The binder, an antibody Fv, covered a face of an alpha/beta hydrolase from Pedobacter (the sequence may be a single domain of it) where short strands and their connecting loops lie beside a helix. Aliphatic and aromatic side chains shared this surface with several acidic ones.

Target: MKAFYYDIEPYKIEASGMSLTVLPMEDGTYRVCHFGNVVADLYPEITAAGIYWNGFGQLPLWFAEEIGQQIYACEI

Starting binder: VH: QVQLVQSGAELKKPGSSVKVSCKASGYTSTNYYINWVKQAPGQGLEWIGRIDTKDGETHYNQDFKDKATLTVDKSTNTAYMELSSLRSEDTAVYYCARQLLHALIDWGQGTLVTVSS VL: DIQMTQSPSTLSASVGDRVTITCKASENIIFRFSWYQQKPGKAPKLLIYGASKLLTGVPSRFSGSGSGTDFTLTISSLQPDDFATYYCGQILKKRSTFGQGTKVEVK

Backbone model:
């Protein structure tokens, strides 16, 4: 049993008036939930131009970018 | 793409101070930190601290909190590191580097600071 | 402070060899981890971010693995351009730490 599961704590973000829960996954993705339902498994791509967030599924790009900015702020 | 250009080499006497600049150029839409890293001759990399280029918030390695002061000039997109009360063990190459998430993606060319009597 | 312990400190290798460098974090950092290459007289450059993600333009012979506390950089077939010093680094909120480095040199 890995004693460090609790070192990977979910955290809350606010995006467009919604309270979302983010769980950093061991594979480098960020699982985004709303009321316990998975909304997206976002993952960053670092490029010379900046960070692009992928894995947004059916979310509009502008919303995925907003969520990504909130994740970035929590991770920094 | 972002490029970091640092100020030139410095020769300093003990007890003086030095201010190293790091000018960022190029486009980015993402907020970022500028980190400063020390590399003494023949040694590895040692993190000094970082500064948020948007609001000037800083985080320091405890070993450097009384040695280094980080600032940013938003109008010129230039970060600065000032080292005070210079001693011979401050002789090193100092790098600035742009942080995105958990990585230092762009590095300046380095600035040699030599402290000798 | 999180300590990053790199091994080996020096590695002698020949072109074509498989090279493995390890880094151990004193705390669980999951994927908040990166690998850097530095050649003499040059600034370090990023190779791998997020423990395993190859930066665009880095040759595919480089790979990273691991999560949590134990991380590995692998060069599947060493090339002449790969003789350099490699550093691991971690970045968490408000703090960063580097490993002490691994010099890969000609056997």
């Amino acid at each position: 049993m890995k004693a460090f599961y609790y070192d990977i704590e979910p955290y809350k973000i606010e995006a467009s008036g919604m309270s979302l829960t983010v769980l950093p996954m061991e594979d480098g993705t960020y699982r985004v939930c709303h009321f316990g339902n998975v909304v997206a498994d976002l993952y960053p791509e670092i490029t010379a131009a900046g960070i692009y967030w992928n894995g947004f599924g059916q979310l509009p790009l502008w919303f995925a970018e907003e969520i990504g900015q909130q994740i970035y702020a929590c991770e920094i | 793409q972002v490029q970091l250009v640092q100020s030139g080499a410095e020769l300093k006497k003990p007890g003086s101070s030095v201010k190293v600049s790091c000018k960022a150029s190029g486009y980015t839409s993402t907020n970022y930190y500028i980190n400063w890293v020390k590399q003494a001759p023949g040694q590895g990399l040692e993190w000094i601290g970082r500064i948020d280029t948007k609001d000037g918030e800083t985080h320091y390695n405890q070993d450097f909190k009384d040695k280094a002061t980080l600032t940013v000039d938003k109008s010129t997109n230039t970060a600065y590191m000032e080292l005070s009360s210079l001693r011979s063990e401050d002789t090193a190459v100092y790098y600035c580097a742009r942080q995105l998430l958990h990585a230092l993606i762009d590095w300046g060319q380095g600035t040699l600071v030599t402290v000798s009597s | 402070d999180i300590q990053m312990t790199q091994s080996p400190s020096t590695l002698s290798a020949s072109v074509g060899d498989r090279v493995t460098i390890t880094c151990k974090a004193s705390e669980n950092i999951i994927f908040r981890f990166s690998w850097y290459q530095q050649k003499p007289g040059k600034a370090p450059k990023l190779l791998i971010y997020g423990a395993s993600k190859l930066l665009t333009g880095v040759p595919s012979r480089f790979s990273g693995s691991g999560s949590g506390t134990d991380f590995t950089l692998t060069i599947s077939s060493l090339q002449p351009d790969d003789f350099a010093t490699y550093y691991c680094g971690q970045i968490l909120k408000k703090r960063s730490t580097f490993g002490q480095g691994t010099k890969v040199e000609v056997k």

All structures and outcomes here were computed from predicted interfaces, and none was measured. H: and L: mark the binder's heavy and light chains, each numbered sequentially rather than by an antibody scheme; residues without a prefix belong to the target. Each mutant was built on and compared with the baseline, the best design up to that point.

## Mutant 1

With H:L101V/L:Y49M/L:K93I, the binder was predicted to hold the target far less firmly. No reliable pose emerged, so the new contacts were unknown. H:L101 in CDR-H3 had packed against P44, I51, W53 and Y72, while framework L:Y49 had touched I46 and hydrogen-bonded to its backbone. L:K93 had only grazed E75 and I76. Valine's shorter reach and methionine's lack of a hydroxyl were both plausible causes.

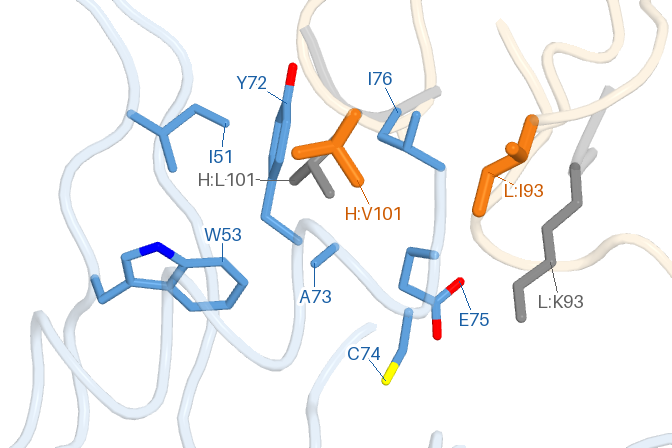
H:L101V and L:K93I laid onto the earlier design's pose near I51, W53, Y72, E75 and I76, with old side chains gray, new ones orange and target residues blue. Dashes in these pictures mark polar contacts in a single prediction; the discussion ignores those that don't recur across predictions.

## Mutant 2

Introducing L:I30L improved predicted binding. In CDR-L1, isoleucine had packed only against I8; leucine kept that contact and added P24 and E26. Branching farther from the backbone probably let the same volume fit this patch better. The mutant became the baseline.

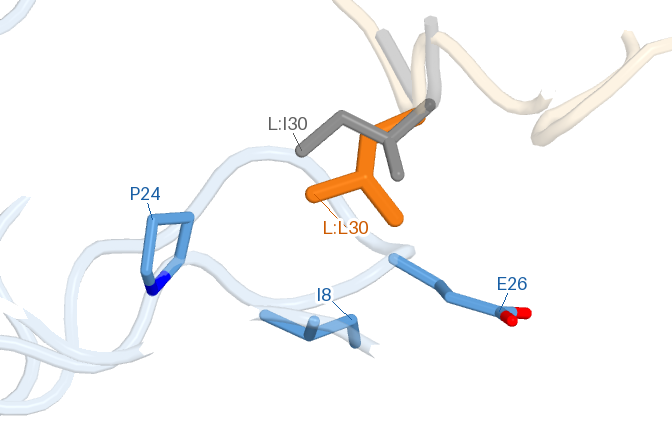
L:I30L with I8, P24 and E26.

## Mutant 3

The predicted outcome of L:K93R was no change in affinity. This CDR-L3 residue traded packing on I76 for a salt bridge with D7, and H:T28 gained a hydrogen bond to the A49 backbone. The gains may have merely offset the lost packing, and the baseline stayed.

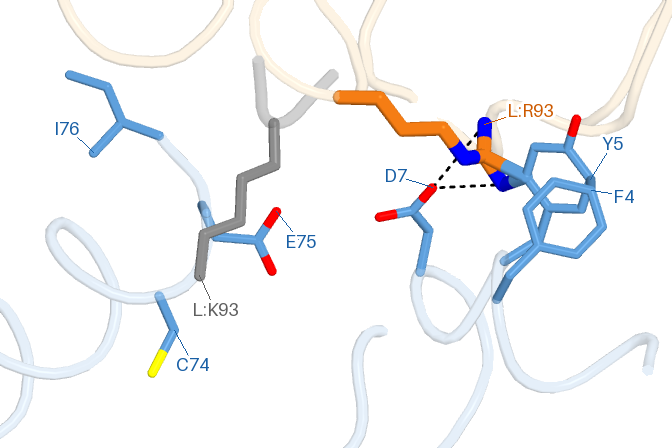
L:K93R with D7, E75 and I76.

## Mutant 4

In the presence of H:Y32L/H:L101A/L:N28Y, modelled binding appeared greatly diminished, and the complex could not be placed with confidence. In the baseline, H:L101 had packed on P44, Y72 and E75, L:N28 had rested on Y6, and H:Y32 had brushed Y72. This was a second collapse involving a smaller residue at H:101, which suggested a need for bulk there, though neither mutant isolated it.

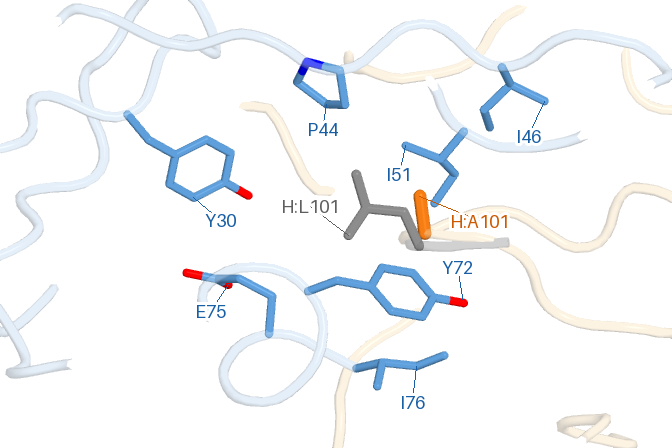
H:L101A with P44, I46, Y72 and E75.

## Mutant 5

H:Y33F/L:E27N/L:L55N was predicted to be binding-neutral and was not kept. Phenylalanine in CDR-H1 packed on I76 as tyrosine had, so the hydroxyl seemed dispensable. L:N27 came within grazing distance of A3, L:N55 gave up a faint contact with I46, and H:L101 stopped packing on E75.

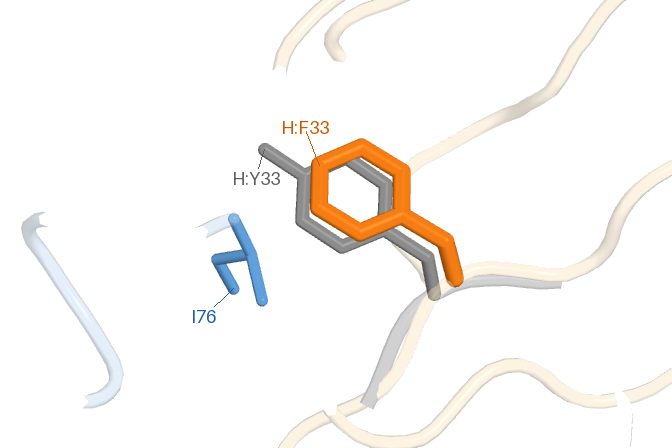
H:Y33F with I76.

## Mutant 6

With L:E27D/L:F31Y/L:L55Y, the binder was expected to hold the target less firmly. L:F31 in CDR-L1 had covered P24, M25, G28 and Y30. Tyrosine hydrogen-bonded to Y30 and retained G28 but left P24 and M25, so accommodating the hydroxyl may have cost nonpolar packing. Position L:27 stayed clear of the target, L:Y55 skimmed I46, T47 and A48, and H:L101 again lost E75.

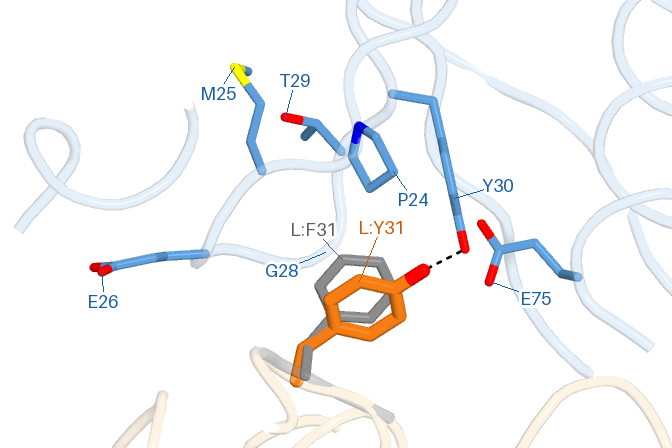
L:F31Y with P24, M25, G28 and Y30.

## Mutant 7

Introducing H:N31T/L:F33L/L:K53R brought a predicted improvement in binding, and all three changes entered the baseline. In CDR-L2, L:K53 had hydrogen-bonded to the P44 backbone, whereas arginine packed on Y43, plausibly because its flat guanidinium suits an aromatic ring. H:31 kept its backbone hydrogen bond to Y72, and neither residue at L:33 made a lasting target contact. Only arginine visibly changed its contacts, but the credit could not be divided.

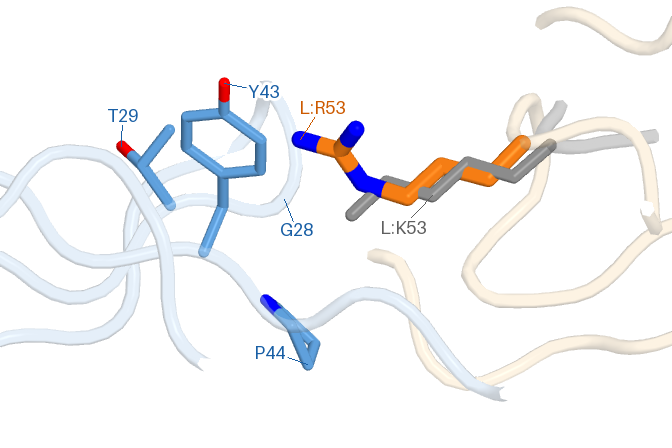
L:K53R with G28, Y43 and P44.

## Mutant 8

For H:A103P/L:L55F/L:L92V, the prediction was a gain of affinity, and the set was carried forward. H:A103 in CDR-H3 had only brushed I46, while proline packed against it and may also have stiffened the loop. L:55 remained at the fringe of I46, L:92 stayed off the target, and H:I105 lost its packing on T47. The closer cover of I46 was a plausible but untested explanation.

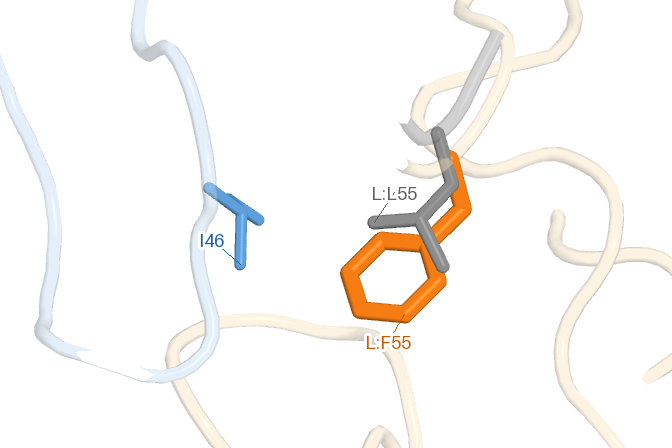
L:L55F with I46.

## Mutant 9

In the presence of H:T30S/H:Y32W/L:L30F, predicted binding was diminished. L:F30 lay against D7, I8 and E9 instead of leucine's partners, P24 and E26, perhaps because the ring was too large for that spot. In CDR-H1, H:S30 lost the packing that threonine had made on Y72, while H:W32 grazed Y72 as tyrosine had. Either lost contact could have contributed.

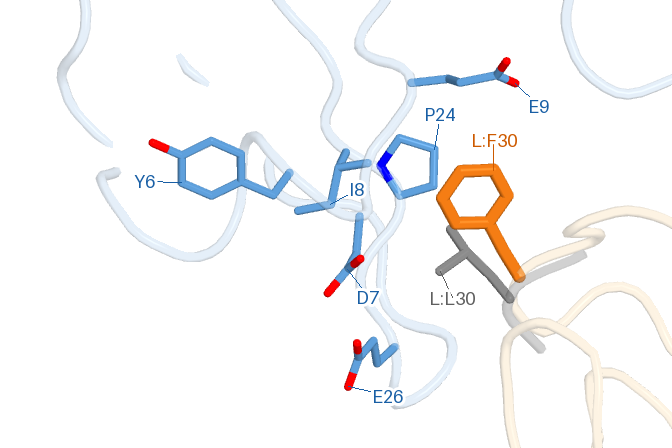
L:L30F with D7, I8, E9, P24 and E26.

## Mutant 10

H:T31S/H:L101W/L:F55G was a predicted loss for binding. H:L101 had packed on P44, I46, Y72 and E75. Tryptophan dropped E75 but added I51 and Y30, hydrogen-bonding to the latter. H:S31 preserved the backbone bond to Y72, L:G55 no longer reached I46, and H:R98 lost its hydrogen bond to the A48 backbone. The indole may have shifted CDR-H3, or glycine may have loosened CDR-L2.

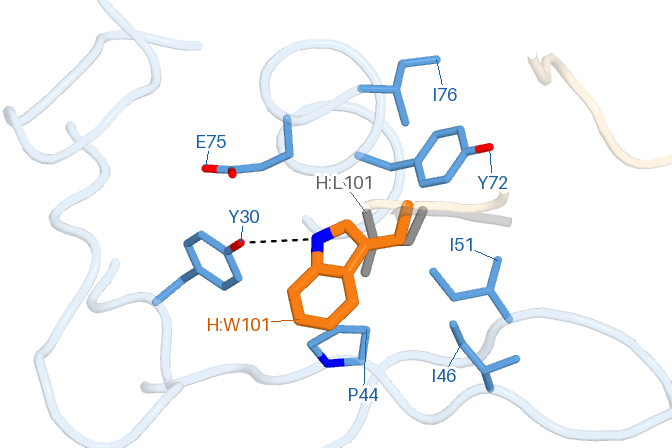
H:L101W with Y30, P44, I46, I51, Y72 and E75.

## Mutant 11

With H:L100I, the modelled binder held the target about as firmly, and leucine was retained. This CDR-H3 side chain moved from G50, I51 and Y72 onto I46. One hydrophobic contact patch apparently substituted for another.

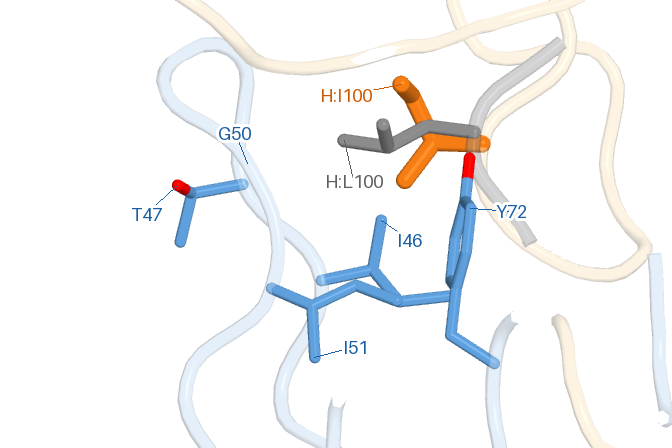
H:L100I with I46, G50, I51 and Y72.

## Mutant 12

Introducing H:L101F produced no real shift in predicted binding, so the baseline stood. Phenylalanine kept all of leucine's partners and added Y30, I51, W53 and I71. The site evidently had room for a ring, but the contacts did not explain why wider packing brought no benefit.

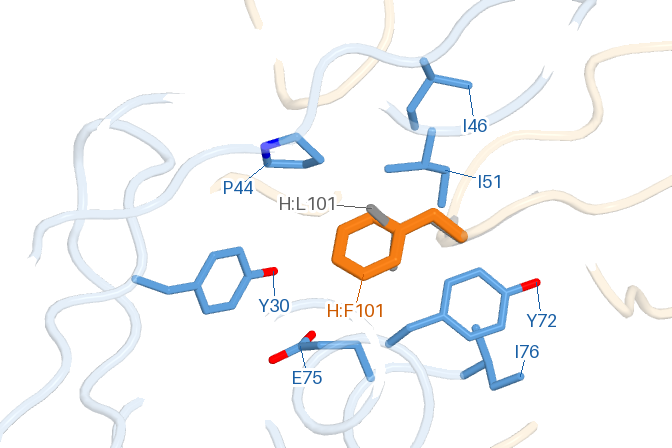
H:L101F with Y30, P44, I46, I51, Y72 and E75.

## Mutant 13

For H:T31D/L:R53K/L:S96V, the computed outcome was essentially unchanged affinity, and none of the changes was adopted. In this baseline, L:R53 packed on Y43 and hydrogen-bonded to the G28 backbone; lysine only skimmed G28, Y43 and P44. H:D31 kept the backbone bond to Y72, and L:96 stayed out of contact. Unless the other changes compensated, arginine mattered less than mutant 7 had suggested.

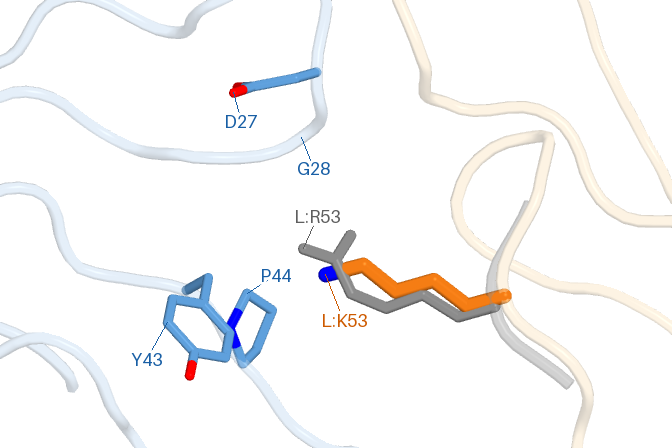
L:R53K with G28, Y43 and P44.

## Mutant 14

In the presence of H:T31A, modelled binding appeared unaffected, and threonine stayed. The hydrogen bond to Y72 survived, as it had with every residue tried at this CDR-H1 position. Because that bond used the binder's backbone, the side chain seemed to matter little.

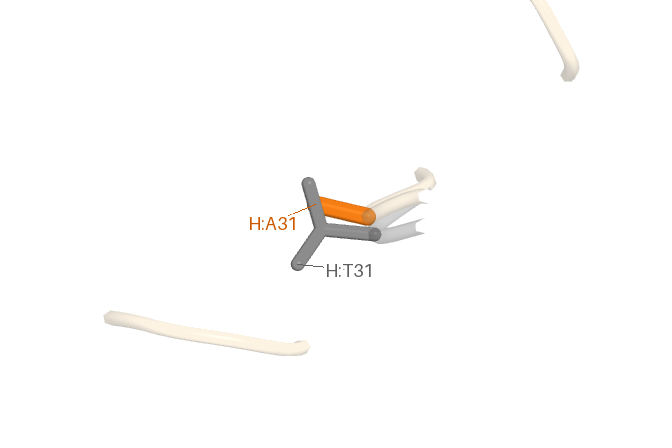
H:T31A, with no target residue close enough to be drawn.

## Mutant 15

H:Y33W/H:L100S/L:F31L was a large predicted loss for binding. H:S100 gave up leucine's packing on G50, I51 and Y72 and only grazed I46 and I51. L:L31 kept G28 but left P24, M25 and Y30 for the acidic E26 and D27. Nearby, L:L30 lost E26 and L:R53 lost Y43. H:W33 still packed on I76, now joined by H:Q99. Weakening two hydrophobic contact sites at once probably accounted for the size of the drop.

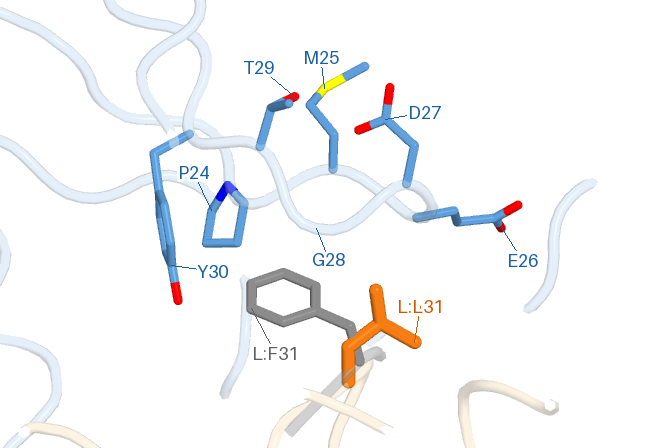
L:F31L with P24, M25, E26, D27, G28 and Y30.

## Mutant 16

With H:P103Y, the binder was predicted to hold the target just as firmly, and proline remained. Tyrosine packed on I46 as proline had, suggesting that covering I46 mattered more here than proline's rigidity.

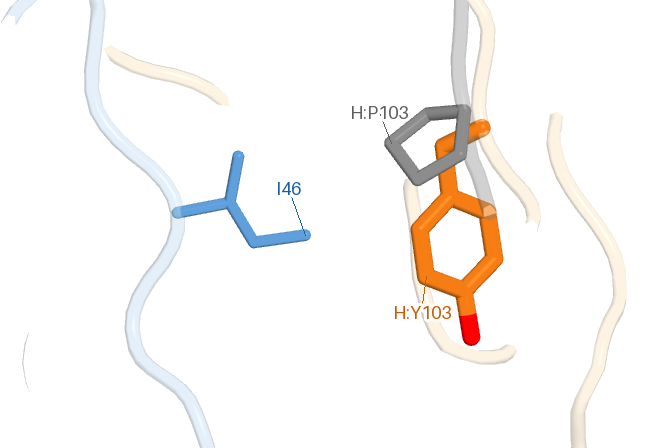
H:P103Y with I46.

## Mutant 17

Introducing H:L100F left predicted binding about where it was, and the change was not kept. The ring retained G50 and I51 and exchanged Y72 for I46. As with isoleucine, a different sizeable hydrophobe seemed to serve equally well.

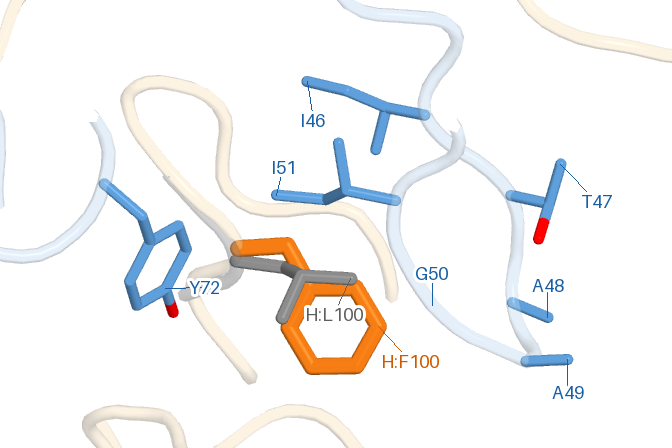
H:L100F with I46, G50, I51 and Y72.

## What the predictions favored

The best design was mutant 8, which carried H:N31T/H:A103P/L:I30L/L:F33L/L:K53R/L:L55F/L:L92V. Its interface was modelled with confidence, and its predicted binding was far better than that of the start.

Final binder: VH: QVQLVQSGAELKKPGSSVKVSCKASGYTSTTYYINWVKQAPGQGLEWIGRIDTKDGETHYNQDFKDKATLTVDKSTNTAYMELSSLRSEDTAVYYCARQLLHPLIDWGQGTLVTVSS VL: DIQMTQSPSTLSASVGDRVTITCKASENILFRLSWYQQKPGKAPKLLIYGASRLFTGVPSRFSGSGSGTDFTLTISSLQPDDFATYYCGQIVKKRSTFGQGTKVEVK

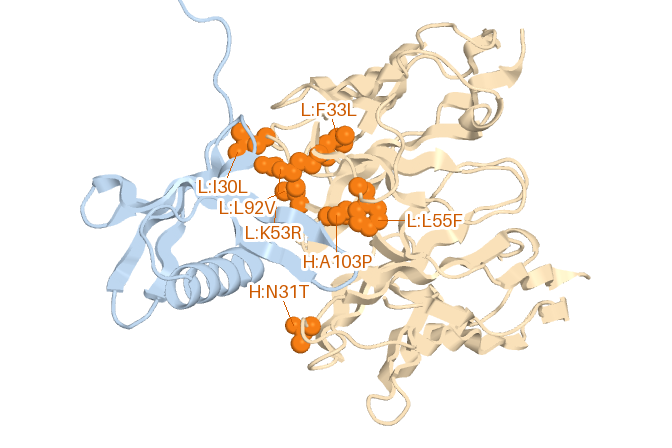
The whole final complex, with the target pale blue, the binder pale orange and side chains that differ from the start as orange spheres.

The predictions favored a hydrophobic CDR-H3 against P44, I46, G50, I51 and Y72. Leucine or phenylalanine suited H:101; leucine, isoleucine or phenylalanine suited H:100; and proline or tyrosine covered I46 from H:103. On the patch from P24 to Y30, they favored leucine at L:30, the only improvement traced to a single change, beside phenylalanine at L:31. An aromatic residue at H:33 covered I76, and H:T30 packed on Y72.

Polar contacts surrounded this core. H:H102 and L:R32 engaged E75, while H:R50 and H:R98 bonded to the backbones of I76 and A48, though none of these was varied. L:Y49 both packed on I46 and bonded to its backbone. The side chain at H:31 was flexible in identity, and arginine at L:53 had no clear edge over lysine.

The changes to avoid, all inferred from combined mutants, were small residues at H:100 or H:101, tryptophan at H:101, phenylalanine at L:30, and replacement of L:F31 or L:Y49. Extra bulk or an added salt bridge did not by itself improve predicted binding.